The target is a 4'-phosphopantetheinyl transferase family protein from an unclassified Mesorhizobium.

Target sequence: MTANQRERALIARQTALPPDRLATLLFSAKETLFKGLYPVVRRFFGFDCAELRTPPANRCLRLHLTQTLCRELPAGESYDIRFNTTADWVLTWLAVHRLLRQA

Starting binder: MILYIAPLNSEKSKNSPEAKNLRKESKELEDVQEAKREELIKKLGKLTPKNMEKIDKILEKELKKLAKKFKKKTGIDLDYDHVHSLHF

Co-folded model of the target and the binder:
């Protein structure tokens, strides 16, 4: 399950988009975050590891980690996912630099 | 910059020329950034906090160039407020 009931209610406050696009938007945002964090975590973690806790604003979804994924990625850490959509697709992106001090 | 493209619920959306172009340009942007990161790490060798900040600044300048190219190729402005730094 990509979205719980509370997340669905929060994203529904974004009234500029049809309901089916909103579900895809949240899915895409979580995929973006997991793609960005996977090289640090280096294990599978599911969609329930991040959640939307506030309504989207300014073409931005703020996702919070629901659990500590590793020492450097504690529960509660937040990430701002930007987005753009058309009738055919949702694009999400995250501006992140990843550098591992311990090579 | 990490990007993801989700087609909306139809086979036509998955295969649209615009969606195909977005996937292509997104992959290119990510690949160029990764290659530049690898180049800078090799050049500086030691990832001290000072060197990591240097790499971050150079990569952000490169990202701005890549975002301009992405906009020319796709029409989409990859805006952001700040870059999340994950130094581990």
């Amino acid at each position: 399950m990509t979205a719980n009931q509370r997340e669905r209610a929060l994203i529904a406050r974004q009234t500029a988009l049809p309901p089916d696009r909103l579900a895809t938007l949240l899915f895409s945002a979580k995929e973006t975050l997991f793609k960005g964090l996977y090289p640090v975590v280096r294990r599978f973690f599911g969609f329930d590891c991040a959640e939307l806790r506030t309504p989207p604003a300014n073409r931005c979804l703020r996702l919070h980690l629901t659990q500590t994924l590793c020492r450097e990625l504690p529960a509660g850490e937040s990430y701002d996912i930007r987005f753009n959509t058309t009738a055919d697709w949702v694009l999400t992106w995250l501006a992140v630099h990843r550098l591992l001090r311990q090579a | 910059m990490i990007l993801y493209i989700a087609p909306l619920n139809s086979e036509k959306s998955k295969n649209s020329p615009e969606a195909k172009n977005l996937r292509k340009e997104s992959k290119e942007l990510e690949d160029v950034q990764e290659a530049k990161r690898e180049e800078l790490i090799k050049k500086l060798g030691k990832l001290t906090p000072k060197n990591m900040e240097k790499i971050d600044k150079i990569l952000e300048k490169e990202l701005k160039k890549l975002a301009k190219k992405f906009k020319k190729k796709t029409g989409i402005d990859l805006d952001y407020d700040h870059v999340h730094s994950l130094h581990f």

All structures and binding outcomes here are computed predictions, untested by experiment.

## Variant 1: I76L/V83E

I76L/V83E is predicted to bind more weakly than the starting design, which remains the template. Binder Ile76 sits against target Trp89, Leu91 and Trp93, whereas leucine only grazes Asn84 and Leu91. Binder Val83 covers target Ala95, Val96 and His97, and glutamate keeps none of these contacts. Both loop positions lose packing, so either could be responsible.

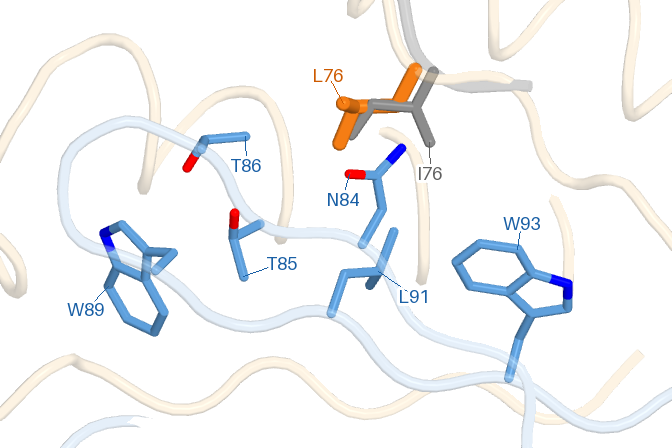
I76L near target Trp89, Leu91 and Trp93, with the old side chain gray, the new one orange and target residues blue. Throughout, dashed lines are the polar contacts of just the one model drawn; the text goes by what most predictions agree on, which may be fewer bonds.

## Variant 2: A19Q/M52R

Predicted binding is about the same with A19Q/M52R, and the template stays. Binder residue 19, in the first helix, only brushes the target either way. In the second helix, Arg52 lies against target Leu99 as methionine does, plausibly using its aliphatic stem.

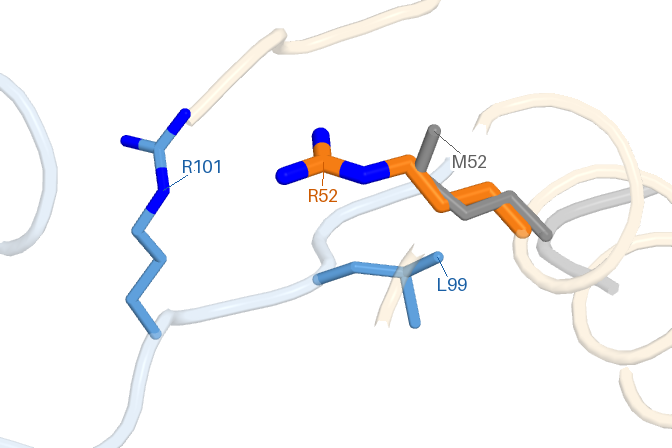
M52R beside target Leu99 and Arg101.

## Variant 3: L8E

L8E is predicted to bind more tightly and becomes the template. In the binder's first strand, Leu8 contacts target Arg21, Thr24 and Ala87 through Val90. Glutamate forms a salt bridge with Arg21 and moves its backbone hydrogen bond from Asp88 to Val90. The pose shifts, with binder Ile2 now pairing with target Val96. The gain may owe more to this new strand register than to the charge itself.

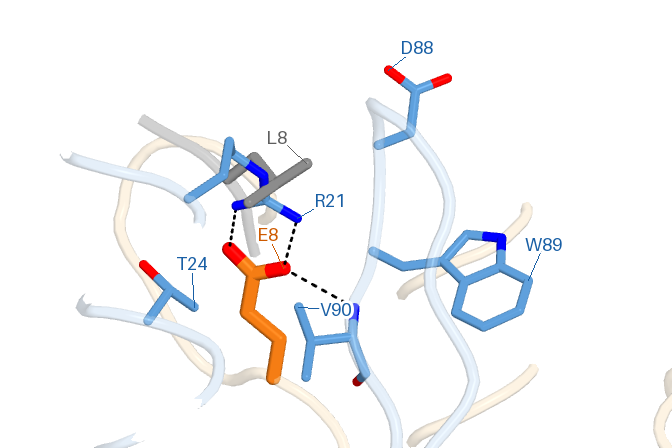
L8E near target Arg21, Thr24 and Val90, with the old binder laid onto the new pose.

## Variant 4: I76M

I76M is inferior by the score and is dropped. Methionine keeps the binder loop's contacts with target Trp89 and Leu91 and adds Asn84, so local contacts do not explain the loss. The pose shifts, however, and binder Ile2 loses its pairing with target Val96. The stiffer, branched isoleucine may hold the loop better.

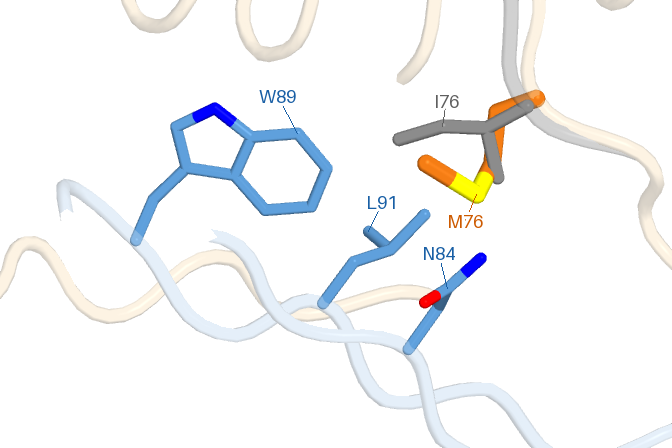
I76M beside target Asn84, Trp89 and Leu91.

## Variant 5: D79E

With D79E, predicted binding is weaker, so the template keeps Asp79. Both acids in this binder loop form a salt bridge with target Arg82 and a backbone hydrogen bond to Trp93, and glutamate adds a bond to Arg82. The pose again shifts, undoing the pairing of binder Ile2 with target Val96, but the cause of the loss is unclear.

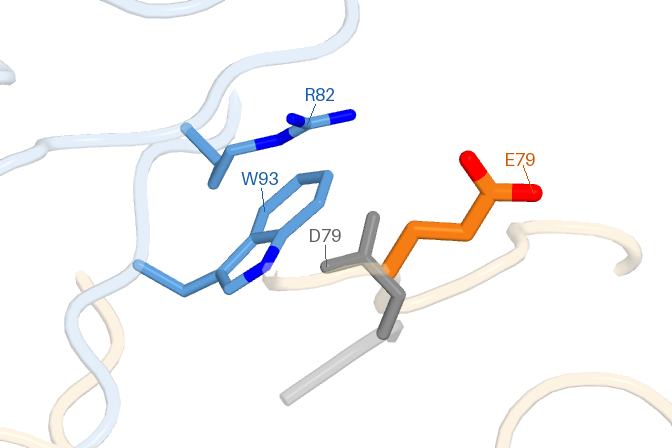
D79E with target Arg82 and Trp93.

## Variant 6: I2V/D79Q

I2V/D79Q scores level with the template and is not kept. In a shifted pose, binder Val2 pairs with target Leu94, while binder Met1 takes over the bond to target Val96. Binder Gln79 keeps the hydrogen bond to target Trp93 without the Arg82 salt bridge, which seems dispensable in this combination.

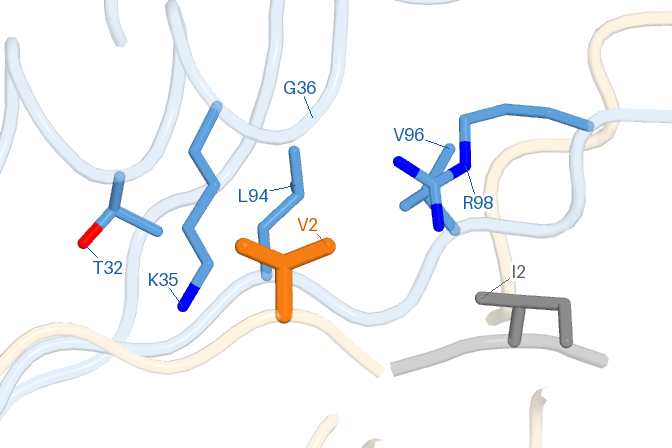
I2V near target Lys35, Gly36, Leu94 and Val96, with the old binder laid onto the new pose.

## Variant 7: P7V/A19H

Predicted binding is stronger with P7V/A19H, and both mutations join L8E in the template. Binder Pro7 rests against target Leu91, while valine only skims Ser28, Val90 and Leu91. Binder residue 19 stays marginal, near target Trp89. Along the first strand, binder Ile2 and Leu3 gain packing with target Val96 and Ala95, respectively. Valine suits a strand better than proline, which may help, but neither mutation is tested alone.

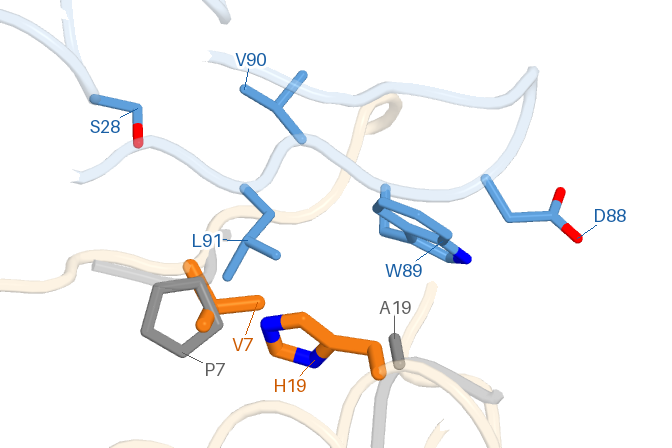
P7V and A19H near target Ser28, Trp89, Val90 and Leu91.

## Variant 8: E8Y/E30Y

E8Y/E30Y leaves predicted binding essentially unchanged and is set aside. In this template, binder Glu8 lies against target Phe27 and Ser28, with no Arg21 salt bridge. Tyrosine preserves those contacts and the backbone bond to Val90. Binder Tyr30 gives up the salt bridge to target Lys35, so neither charge appears essential.

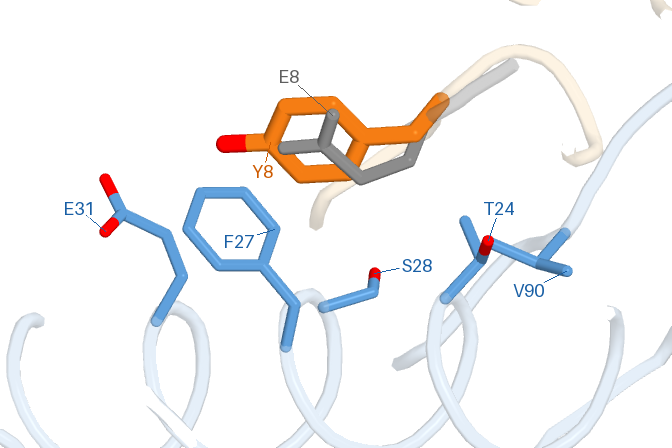
E8Y beside target Phe27, Ser28 and Val90.

## Variant 9: S16A

S16A makes no appreciable difference to the score, and the template stands. Neither serine nor alanine in this binder loop makes lasting contact with the target.

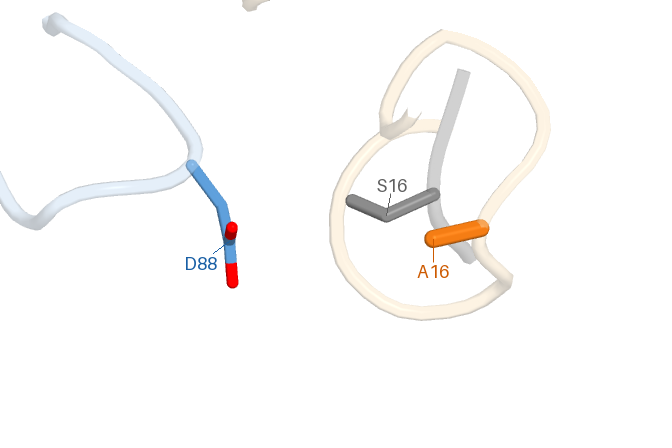
S16A with target Asp88.

## Variant 10: Y80F

Y80F is predicted to bind about as tightly as the template and is not adopted. Either ring in this binder loop only grazes target Ala95, so the hydroxyl seems to contribute little.

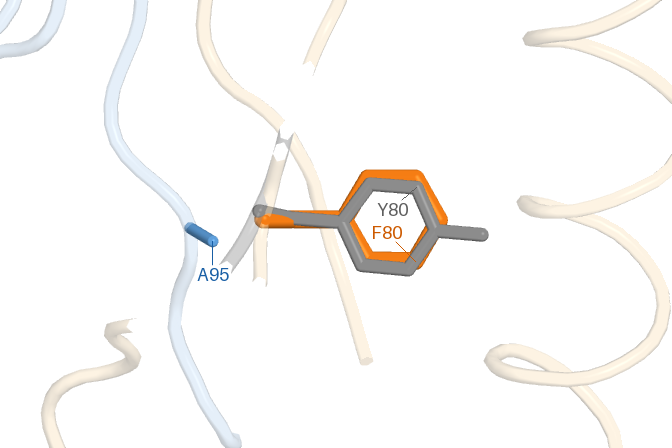
Y80F near target Ala95.

## Variant 11: E30P

Predicted binding weakens with E30P, and Glu30 stays. The binder loses its salt bridge to target Lys35, but so does the tyrosine variant, at no net cost. More likely, proline, lacking a backbone amide hydrogen, distorts the first helix. Binder Ile2 and Tyr4 also lose interactions with target Arg98.

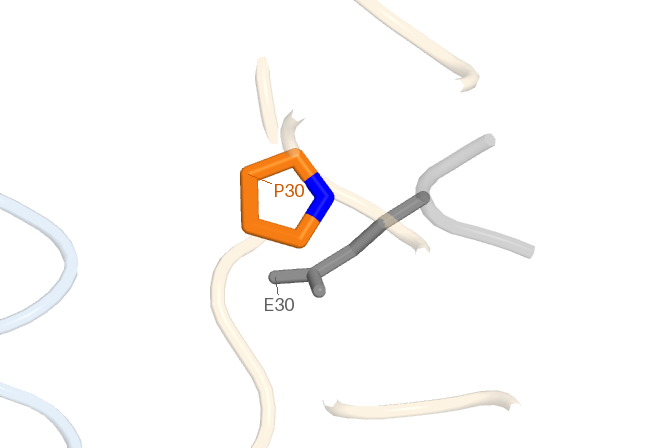
E30P, with the old binder laid onto the new pose and no target residue close enough to draw.

## Variant 12: I2N/Y4F

I2N/Y4F is neither superior nor inferior by the score, so the template holds. Binder Asn2 loses packing against target Val96 but keeps the backbone bond to it. Binder Phe4 cannot hydrogen-bond to target Arg98, yet still covers Lys35, Gly36 and Val96 and pairs with Leu94. Preserved strand pairing may explain the tolerance.

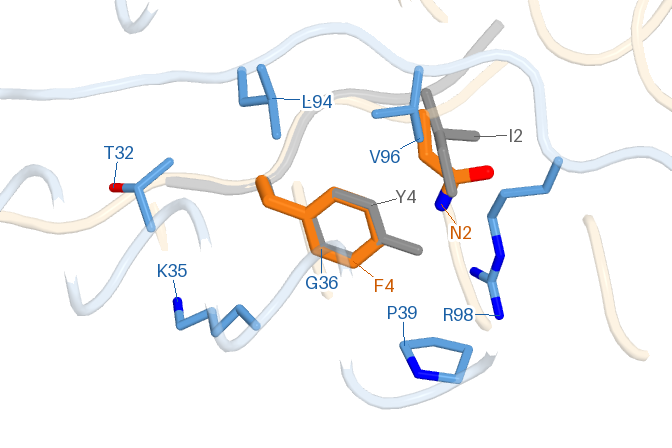
I2N and Y4F near target Lys35, Gly36, Val96 and Arg98.

## Variant 13: E8Q/E53T

With E8Q/E53T, predicted binding holds steady, and neither mutation is carried forward. Binder Gln8 retains the contacts with target Phe27, Ser28 and Val90 and adds Thr24, again suggesting that charge is optional here. Binder residue 53, in the second helix, only brushes target Leu99 either way.

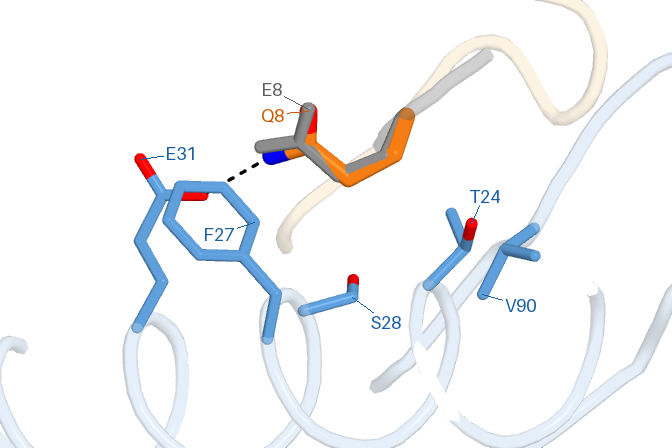
E8Q beside target Thr24, Phe27, Ser28 and Val90.

## Variant 14: D77I/F88Y

D77I/F88Y ties with the template by the score and is not retained. Binder loop residue 77 stays at the fringe of target Trp93. At the end of the binder's second strand, Tyr88 trades phenylalanine's contact with target Val40 for Arg98, while keeping its packing and backbone bond with Leu99.

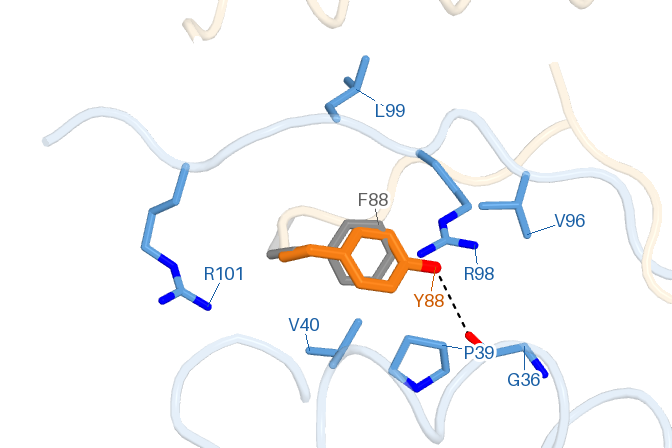
F88Y near target Val40, Arg98 and Leu99.

## Variant 15: L47E

Predicted binding is much the same with L47E, leaving the template in place. This binder loop residue has only glancing contact with target Leu100, so there is probably little hydrophobic burial to lose.

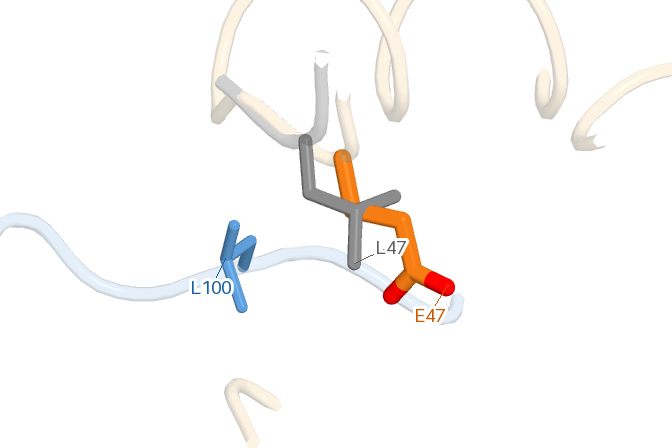
L47E near target Leu100.

## Variant 16: Y4F

Y4F alone has no clear effect on predicted binding and is not kept. The binder's ring still covers target Lys35, Gly36 and Val96, and its backbone still pairs with Leu94. The lost hydrogen bond to target Arg98 appears expendable.

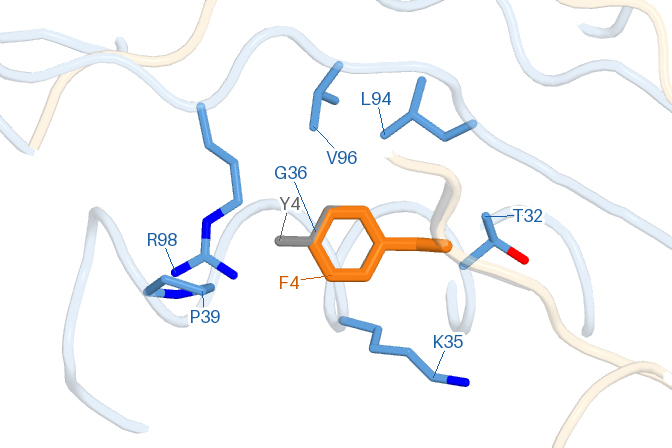
Y4F beside target Lys35, Gly36, Val96 and Arg98.

## What the target wants

The best design is variant 7, carrying P7V/L8E/A19H. It is predicted to bind far more tightly than the starting design, with a confidently modelled interface.

Final binder: MILYIAVENSEKSKNSPEHKNLRKESKELEDVQEAKREELIKKLGKLTPKNMEKIDKILEKELKKLAKKFKKKTGIDLDYDHVHSLHF

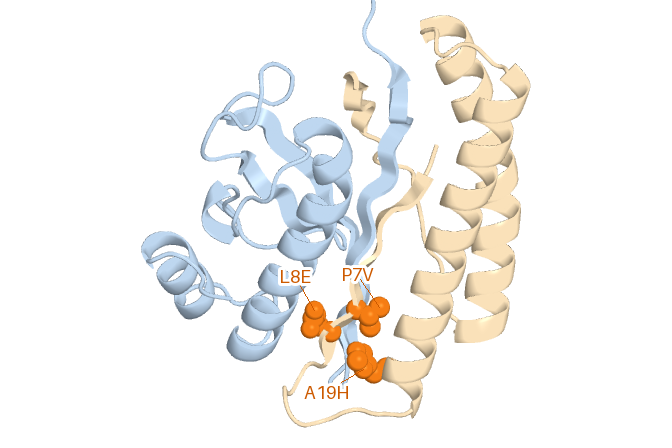
The final complex, with the target pale blue, the binder pale orange and side chains that differ from the start as orange spheres.

The predictions favor backbone pairing along the target strand that runs through Val90 to Leu99. Binder residues 2, 4, 6 and 8 bond to target Val96, Leu94, Thr92 and Val90, while binder His84, Leu86 and Phe88 pair with target Ala95, His97 and Leu99. Either tyrosine or phenylalanine serves at binder positions 4 and 88. Position 8 accepts glutamate, glutamine or tyrosine, with glutamate favored over the original leucine. Valine at 7 is favored together with histidine at 19.

In the binder's long loop, the predictions favor Ile76 against target Trp89 and Leu91, and aspartate over glutamate at 79. Keeping the small, hydrophobic Val83 against target Ala95 through His97 also looks prudent. They disfavor methionine at 76, the I76L/V83E pair and proline at helical position 30. Peripheral changes at binder positions 16, 47 and 80, and the loss of individual salt bridges, appear to matter little.